Changing a nanobody against small ubiquitin-related modifier

The target is small ubiquitin-related modifier (SUMO): MSNVYILHSLISPFFTLLLLFQEGVKTENDHINLKVAGQDGSVVQFKIKRHTPLSKLMKAYCERQGLSIRQIRFRFDGQPINETDTPAQLEMEDEDTIDVFQQQTGGFC

The starting nanobody, numbered sequentially along its chain: EVQLVESGGGLVQPGGSLRLSCAASGFTFSFSAMAWFRQAPGKEREFVAESSRTGKLLYGASVVGRFTMSRDDSKNTVYLQMNSLRAEDTAVYYCAAHLRLSDDLSVQYWGQGTLVTVSS

Predicted complex (target, then binder):
């Protein structure tokens, strides 16, 4: 386990990590970084392909936070995110934020 | 609950050494790649070192030959041994984890950072 590589240029931290974590599989050109922000100030960062349904990200968020998807809502630019929406369809850009509202915290709607 | 907790930062003289630790919990450590980043005041965050899931190491050009990263899967901990420290190494050092969930989705976690000050 002594393979050492030298990176000579400063690149986005996520882009650098993607290159190493792919180990010869290049997926970085069709991915974007998204932040998922909870009402408690928490942030979870995901990297997702532009054409992958956001439902996959939302389910992963719920699993890792110990939440039911029926107990929370996800919004981008104030609009609800539907199960089949993709980052490309919503025209998301790198480092965009998805806001999360628990049903009890968003009960005014 | 995922946590990354850095420790070992502090004040050190030029030419000195420090060892940073990052203890991880709340995820399958052996399936993650781990990395160190740093951010000096007024500068963008800079890559320092990375260990792939399989143990391949990558270093930033500014630290190669002086810094050594290692991981201990039995303790869910990564280390950064920093030798021959210089004033320009002064920064907040962050631990990061990258978990690949599938070919099209991964998640990244960041620690709170530990301050390293190199001053004469």
């Amino acid at each position: 386990m002594s393979n050492v590589y030298i990176l000579h240029s400063l690149i986005s931290p996520f882009f650098t990590l993607l290159l190493l974590f792919q180990e010869g599989v290049k997926t970085e050109n069709d991915h974007i970084n998204l932040k998922v922000a909870g009402q408690d100030g928490s942030v979870v960062q995901f990297k997702i392909k532009r054409h992958t349904p956001l439902s996959k990200l939302m389910k992963a968020y719920c699993e890792r936070q110990g939440l039911s998807i029926r107990q929370i809502r996800f919004r981008f630019d104030g609009q609800p995110i539907n199960e089949t929406d993709t980052p490309a369809q919503l025209e998301m850009e790198d480092e965009d934020t998805i806001d999360v509202f628990q049903q009890q915290t968003g009960g005014f709607c | 609950e995922v946590q990354l907790v850095e420790s070992g930062g502090g004040l050190v003289q030029p030419g000195g050494s420090l060892r940073l630790s990052c203890a991880a919990s709340g995820f399958t450590f052996s399936f993650s790649a781990m990395a160190w980043f740093r951010q000096a005041p007024g500068k963008e965050r800079e890559f320092v070192a990375e260990s792939s899931r399989t143990g391949k190491l990558l270093y930033g050009a500014s630290v190669v030959g002086r810094f050594t990263m290692s991981r201990d899967d039995s303790k869910n901990t990564v280390y950064l041994q920093m030798n021959s420290l210089r004033a320009e190494d002064t920064a907040v050092y962050y631990c990061a984890a990258h978990l690949r969930l599938s070919d099209d989705l991964s998640v990244q976690y960041w620690g709170q950072g530990t301050l390293v000050t190199v001053s004469s």

Every structure and binding outcome here is computed, not measured.

Step 1. Q: Binder Leu58 in CDR2 rests on target Tyr5, Ile6 and Leu7. In CDR3, Leu105 sits among target Phe46, Ile48, Lys56 and Leu57, and Ser106 pairs backbones with target Lys47. Should I expect L58I+L105Y+S106G to boost binding? A: No, expect a steep decline from the starting design, which remains the template. No reliable complex emerges. Tyrosine may crowd the leucine's site, or glycine may loosen the backbone.

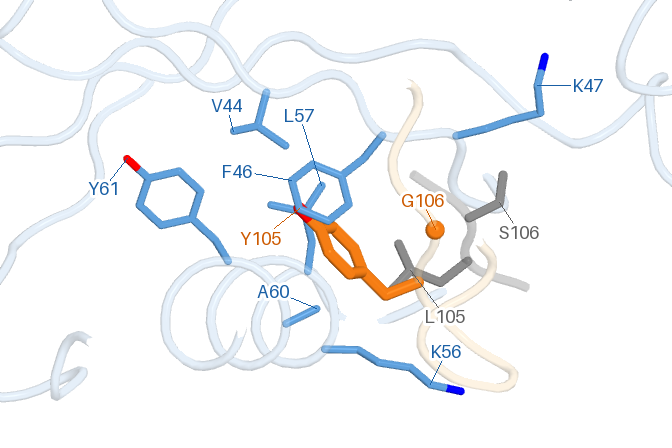
L105Y+S106G laid onto the earlier pose near target Phe46, Lys47 and Leu57, with old side chains gray, new ones orange and target residues blue. Dashes in these pictures mark polar contacts in a single prediction; the text goes by what most predictions agree on, which may be fewer bonds.

Step 2. Q: Binder Phe31 in CDR1 has no stable contact, while in CDR3 His98 grazes target Leu18 and Lys47, and Leu99 grazes target Arg64. Should I expect F31E+H98D+L99E to leave binding intact, or change it? A: Change it, for the better, the prediction says, and this becomes the template. Asp98 forms a salt bridge with Lys47 and leans on target Phe15, Glu99 bridges to Arg64, and Glu31 stays free. Acids facing basic residues plausibly explain the gain, though no single change can claim it.

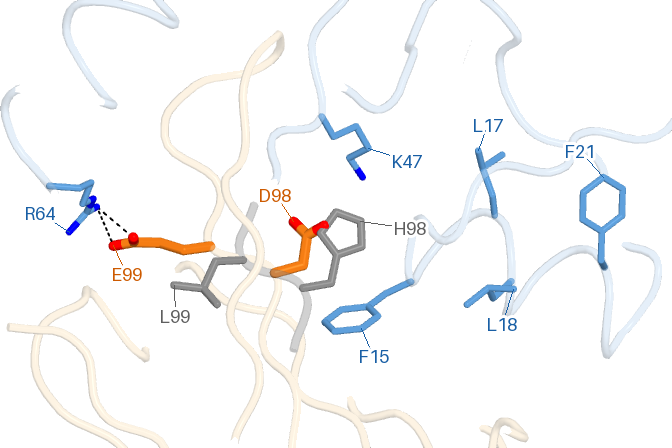
H98D+L99E with target Phe15, Lys47 and Arg64.

Step 3. Q: Binder Ala33 in CDR1 brushes target Phe15, Glu99 pairs with target Arg64, and Leu105 occupies its site by target Phe46. How would binding shift with A33S+E99T+L105I? A: It would likely weaken, so the template stays. The pose moves and Ser33 meets target Phe21. Thr99 loses the salt bridge, and Ile105 keeps target Phe46, Ile48 and Leu57 but misses Lys56. Either loss could matter.

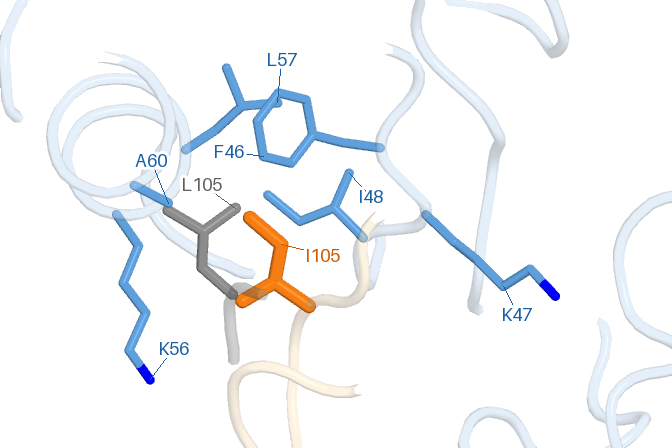
L105I with target Phe46, Ile48, Lys56 and Leu57.

Step 4. Q: Binder Phe27 in CDR1 skims target Arg64, Leu58 now lacks a regular partner, and Leu105 nestles against target Phe46 and Ile48. Is F27Y+L58M+L105P harmful or helpful to the complex? A: Very harmful by prediction, with no dependable pose, and it is dropped. Proline is a natural suspect because it constrains the backbone between binder residues 104 and 106, which both hydrogen-bond to the target.

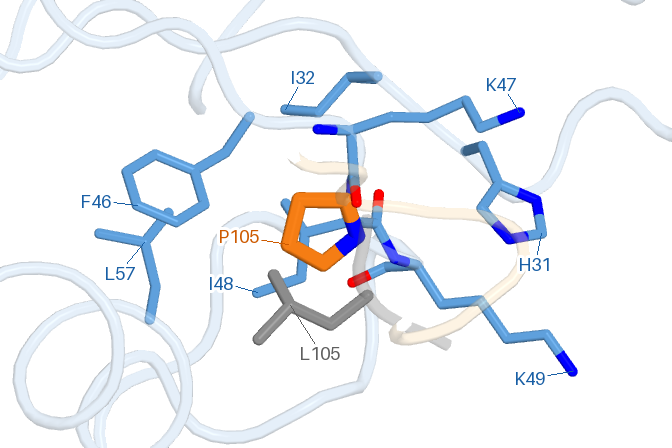
L105P laid onto the earlier pose near target Phe46, Lys47, Ile48 and Lys49.

Step 5. Q: Binder Asp98 touches target Phe15 and Lys47, Ser102 in CDR3 hydrogen-bonds to target Lys56, and Leu105 lies beside that lysine. Should I expect D98E+S102P+L105F to boost binding? A: No, expect a large decline, leaving the template unchanged. Glu98 keeps the salt bridge but leaves Phe15, Pro102 loses its bond, and Phe105 additionally reaches target Ala60. Binder Asp104 gives up its hydrogen bonds to target Lys49 and Thr52, suggesting that the ring or the proline displaces the loop.

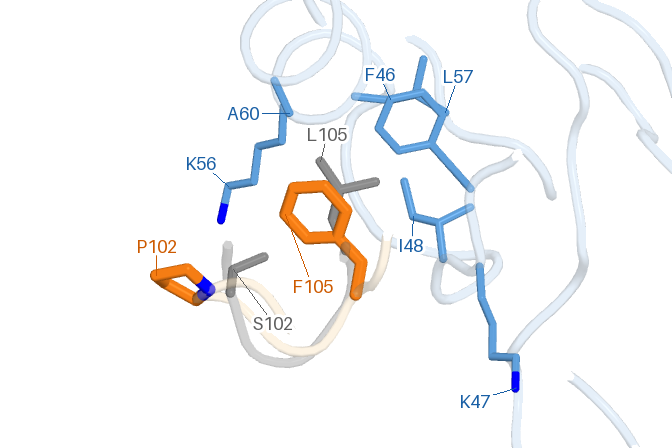
L105F+S102P with target Phe46, Lys56 and Ala60.

Step 6. Q: Binder Glu50 in CDR2 rests on target Phe15 and Leu19. In CDR3, Asp103 grazes target His31 and Lys49, and Val107 presses on target Phe46. Should I expect E50V+D103Y+V107R to leave binding intact, or change it? A: Change it, much for the worse, in the model, so the template holds. The complex is too uncertain to read, but removing acids and adding arginine probably suits this basic surface poorly.

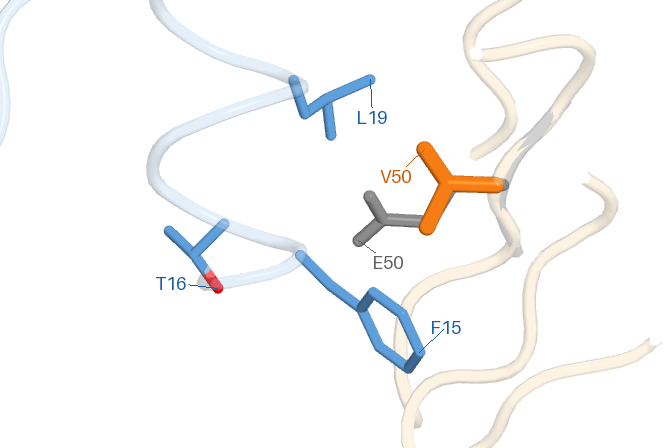
E50V laid onto the earlier pose near target Phe15, Thr16 and Leu19.

Step 7. Q: Binder Ala35 in CDR1, Glu50 and Ala96 in CDR3 all touch target Phe15, with Glu50 also on target Leu19. How would binding shift with A35F+E50I+A96I? A: It would likely weaken, and the changes are discarded. Phe35 meets target Phe14, Leu17 and Leu18, Ile50 meets Leu17 and Phe21, and Ile96 meets Phe14. All leave Phe15, as does binder Asp98, so the extra bulk seems to rearrange this greasy segment without holding it better.

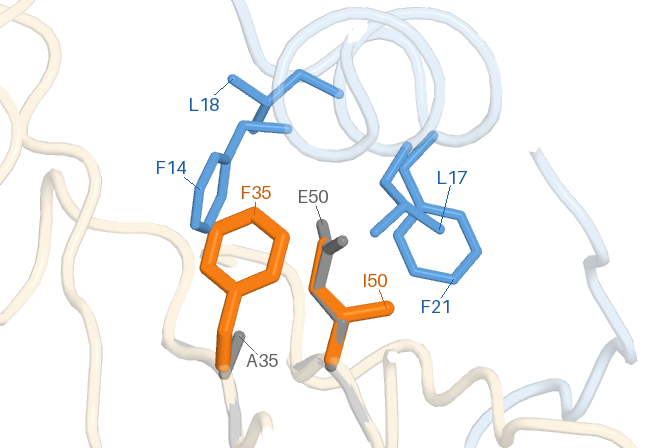
E50I+A35F with target Phe14, Leu17, Leu18 and Phe21, the old binder laid onto the new pose.

Step 8. Q: Binder Glu99 pairs with target Arg64, and Leu105 covers target Phe46. Asp104 in CDR3 bonds to the backbone of target Lys49, hydrogen-bonds to Thr52 and salt-bridges Lys56. Is E99D+D104V+L105A harmful or helpful? A: Severely harmful, the calculation suggests, and the template stands. No trustworthy pose is found. Valine cannot form a salt bridge and alanine buries little surface, so neighboring anchors may fail together.

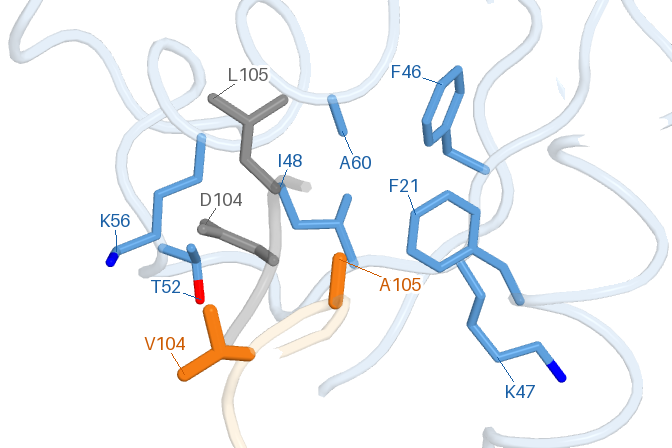
D104V+L105A with target Phe46, Ile48, Thr52 and Lys56.

Step 9. Q: Binder Asp98 and Ser106 hold target Lys47 by charge and backbone respectively, while Ser102 bonds to target Lys56. Should I expect D98V+S102R+S106Y to boost binding? A: No, expect a sharp decline, so nothing carries forward. The model settles on no clear arrangement. Losing the acid by Lys47 and placing arginine near Lys56 could both spoil the charge match.

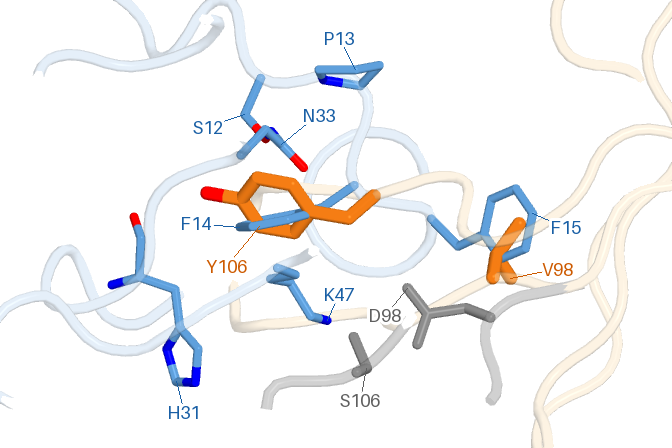
S106Y+D98V laid onto the earlier pose near target Phe15, Asn33 and Lys47.

Step 10. Q: Binder Gly26 in CDR1 skims target Arg64. In CDR3, Ala97 brushes target Phe15, and Tyr109 hydrogen-bonds to Arg64. Should I expect G26R+A97I+Y109F to leave binding intact, or change it? A: Change it, for the worse, by prediction, and the template is kept. The pose shifts, and neither Arg26 nor Ile97 finds a lasting partner. Phe109 lies against Arg64 without the hydrogen bond, so the missing hydroxyl may contribute.

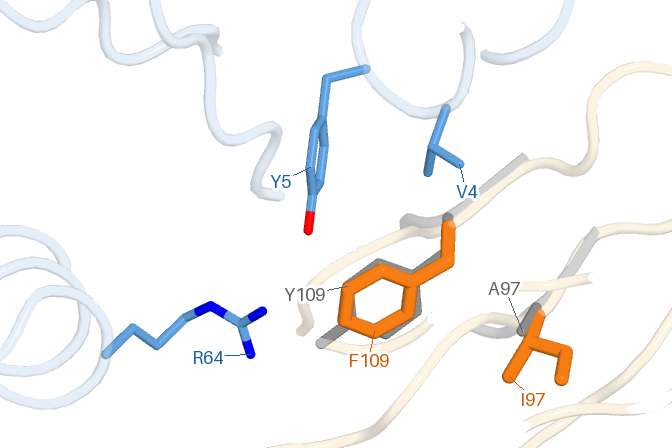
Y109F+A97I with target Val4, Tyr5 and Arg64, the old binder laid onto the new pose.

Step 11. Q: Binder Leu58 has no consistent contact, Ala97 lightly touches target Phe15, and Leu105 sits against target Phe46, Ile48 and Leu57. How would binding shift with L58K+A97S+L105S? A: It would likely weaken greatly, and the variant is set aside. There is no credible pose to inspect, though small, polar serine seems a poor substitute in the leucine's oily site.

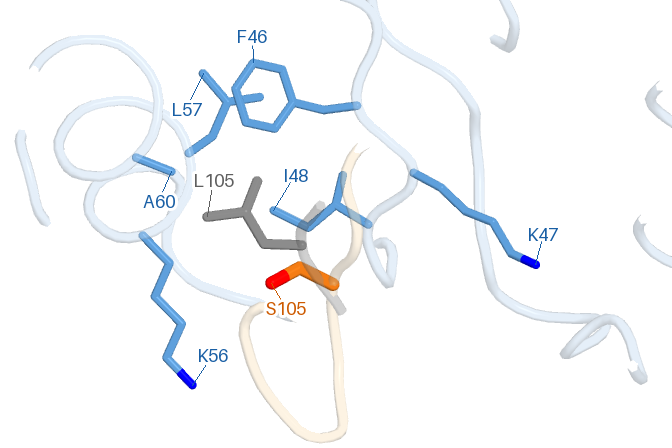
L105S with target Phe46, Ile48 and Leu57.

Step 12. Q: Binder Glu50 leans on target Phe15 and Leu19, Asp98 pairs with target Lys47, and Leu105 fills the site by target Phe46. Is E50Q+D98V+L105G harmful or helpful? A: Very harmful in the prediction, so the template remains. The complex is unresolved. Glycine leaves nothing to bury and valine cannot pair with lysine, and either could be responsible.

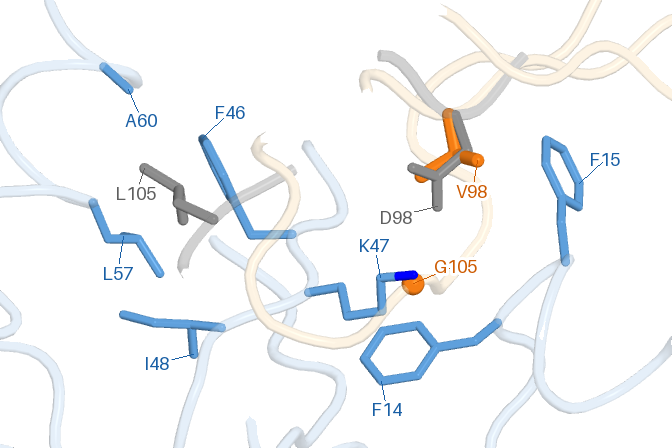
L105G+D98V laid onto the earlier pose near target Phe15, Phe46 and Lys47.

Step 13. Q: Binder Ala33 grazes target Phe15, Val107 rests on target Phe46, and Tyr109 bonds to target Arg64. Should I expect A33Y+V107Q+Y109E to boost binding? A: No, expect a large decline, and these changes go no further. Without a reliable pose the cause is uncertain, but glutamine, like arginine in step 6, puts a polar group where valine met an aromatic ring.

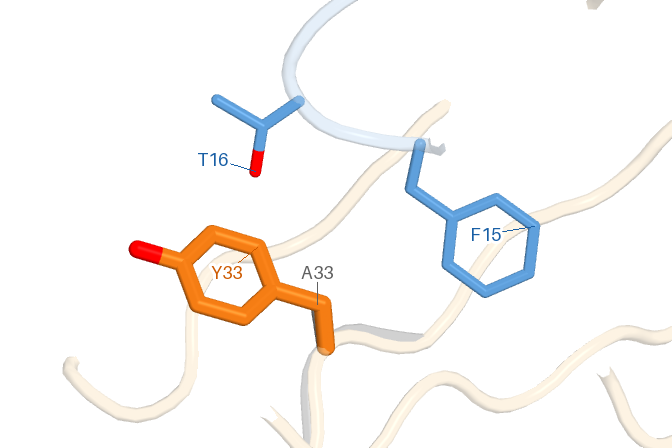
A33Y laid onto the earlier pose near target Phe15 and Thr16.

Step 14. Q: Binder Ala97 makes only glancing contact with target Phe15. Should I expect A97S to leave binding intact, or change it? A: Leave it about intact, the model says, and the template keeps alanine. Ser97 is just as peripheral. This suggests that the decline in step 11 came from L58K, L105S or the combination.

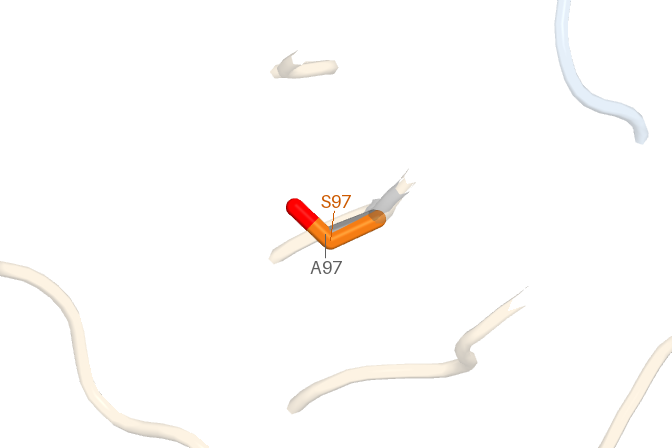
A97S, the old binder laid onto the new pose, with no target residue close enough to draw.

Step 15. Q: Binder Gln108 in CDR3 lies against target Gln45 and pairs backbones with it. How would binding shift with Q108I? A: It would probably strengthen, and this becomes the template. Ile108 keeps those contacts and adds target Phe14, Phe15 and Lys47, while binder Tyr109 settles against target Arg64. This change stands alone, so it earns the credit. Isoleucine favors an extended strand and offers a nonpolar surface, both likely useful here.

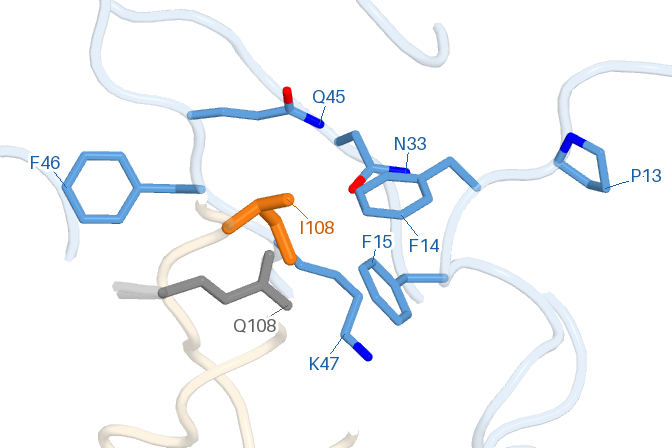
Q108I with target Phe14, Phe15, Gln45 and Lys47.

Step 16. Q: Binder Thr28 in CDR1 has no stable partner, Thr54 in CDR2 grazes target Glu23, and Asp103 skims target His31 and Lys49. Is T28P+T54D+D103E harmful or helpful? A: Helpful by prediction, and all the changes enter the template. Pro28 and Asp54 make no lasting contact, and Glu103 stays as marginal as aspartate was. The contacts do not explain the gain.

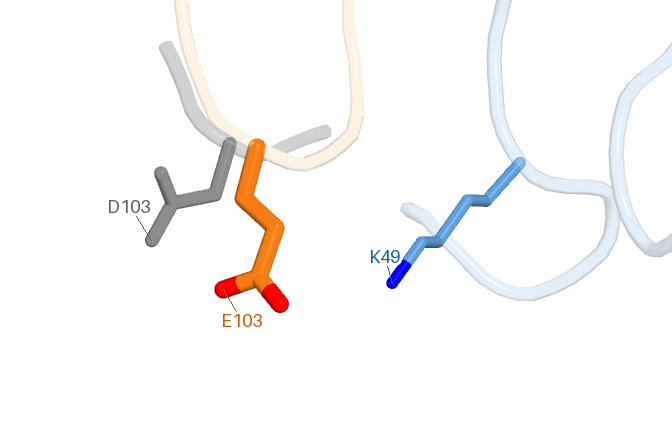
D103E with target Lys49.

Step 17. Q: Binder Leu101 in CDR3 brushes target Phe46, Ala60 and Arg64, Asp104 grips target Lys49, Thr52 and Lys56, and Ser106 lies along target Lys47. Should I expect L101W+D104Q+S106D to boost binding? A: No, expect a steep decline, so the template stays. The pose shifts, Trp101 reaches target Glu63 and Arg64, and Gln104 only grazes Lys47. Asp106 takes over Thr52 and Lys56 but loses its backbone bond to Lys47. Moving the acid apparently pulls the loop out of register.

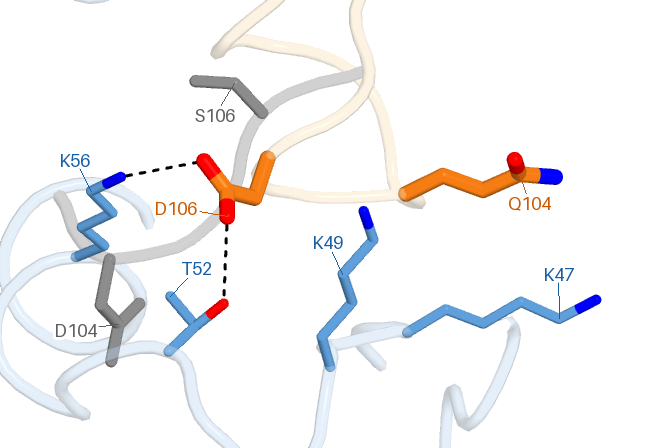
D104Q+S106D with target Lys47, Lys49, Thr52 and Lys56, the old binder laid onto the new pose.

Step 18. Q: Binder Glu99 forms a salt bridge with target Arg64. Should I expect E99Y to leave binding intact, or change it? A: Change it, for the worse, according to the model, and glutamate is retained. Tyr99 only brushes Arg64. With nothing else changed, this supports the value of the salt bridge, which was also lost in step 3.

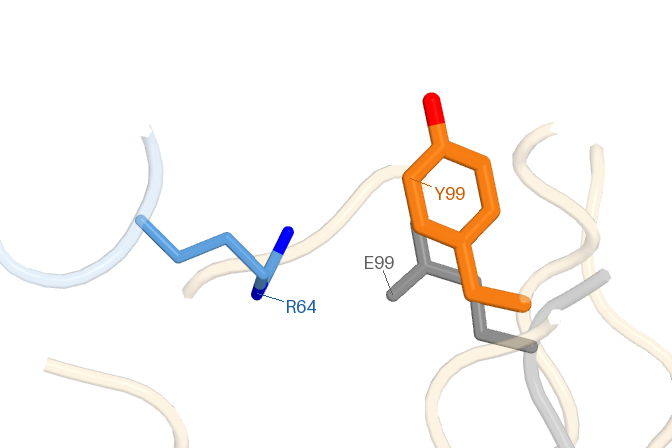
E99Y with target Arg64.

Step 19. Q: Binder Ile108 pairs backbones with target Gln45 and, in the current template, rests on Gln45 and Lys47. How would binding shift with I108Q? A: It would likely weaken greatly, so isoleucine stays. Gln108 keeps Gln45 and touches target Phe14, but the pose moves and both it and binder Ser106 stop resting on Lys47. As in step 15, isoleucine appears to seat this strand better.

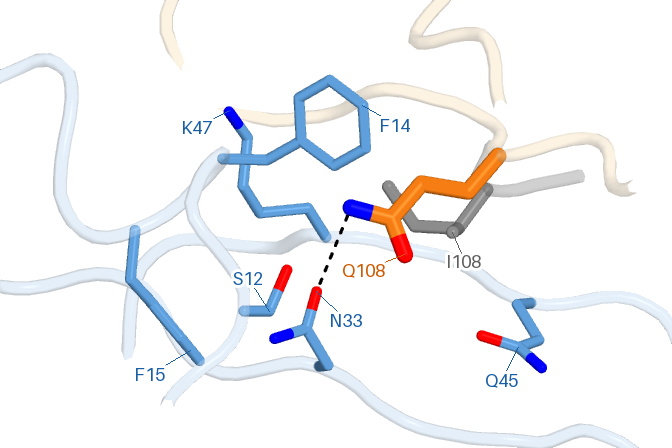
I108Q with target Phe14, Gln45 and Lys47.

The best design is the template from step 16, carrying T28P+F31E+T54D+H98D+L99E+D103E+Q108I. It has a confidently modelled interface and is predicted to bind far better than the start.

Its sequence: EVQLVESGGGLVQPGGSLRLSCAASGFPFSESAMAWFRQAPGKEREFVAESSRDGKLLYGASVVGRFTMSRDDSKNTVYLQMNSLRAEDTAVYYCAADERLSEDLSVIYWGQGTLVTVSS

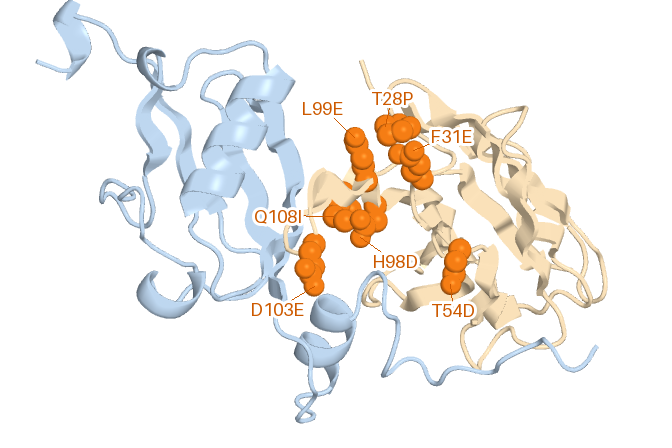
The whole final complex, target pale blue and binder pale orange, with side chains that differ from the start as orange spheres.

The predictions favor a CDR3 that runs along the target's strand, with binder residues 104, 106 and 108 bonding to the backbones of target Lys49, Lys47 and Gln45. On the binder, they favor leucine at 105 for the site around target Phe46, Ile48 and Leu57, a compact nonpolar valine at 107, and isoleucine over glutamine at 108. Every replacement of Leu105 fares worse, though always alongside other changes.

Around that core, the predictions favor acids facing the target's basic residues: binder Asp98 for Lys47, Glu99 for Arg64, and Asp104 for Lys56 and Thr52. Binder Tyr109 and framework Trp110 add hydrogen bonds to target Arg64 and Gln45. The single-change evidence is clearest for Ile108 and Glu99.

The predictions discourage removing or relocating those acids, adding positive charge nearby, and putting proline or glycine in the paired stretch of CDR3. Extra bulk facing target Phe14 and Phe15 from binder positions 35, 50 and 96 also brings no predicted benefit, and contacts with that segment vary from model to model.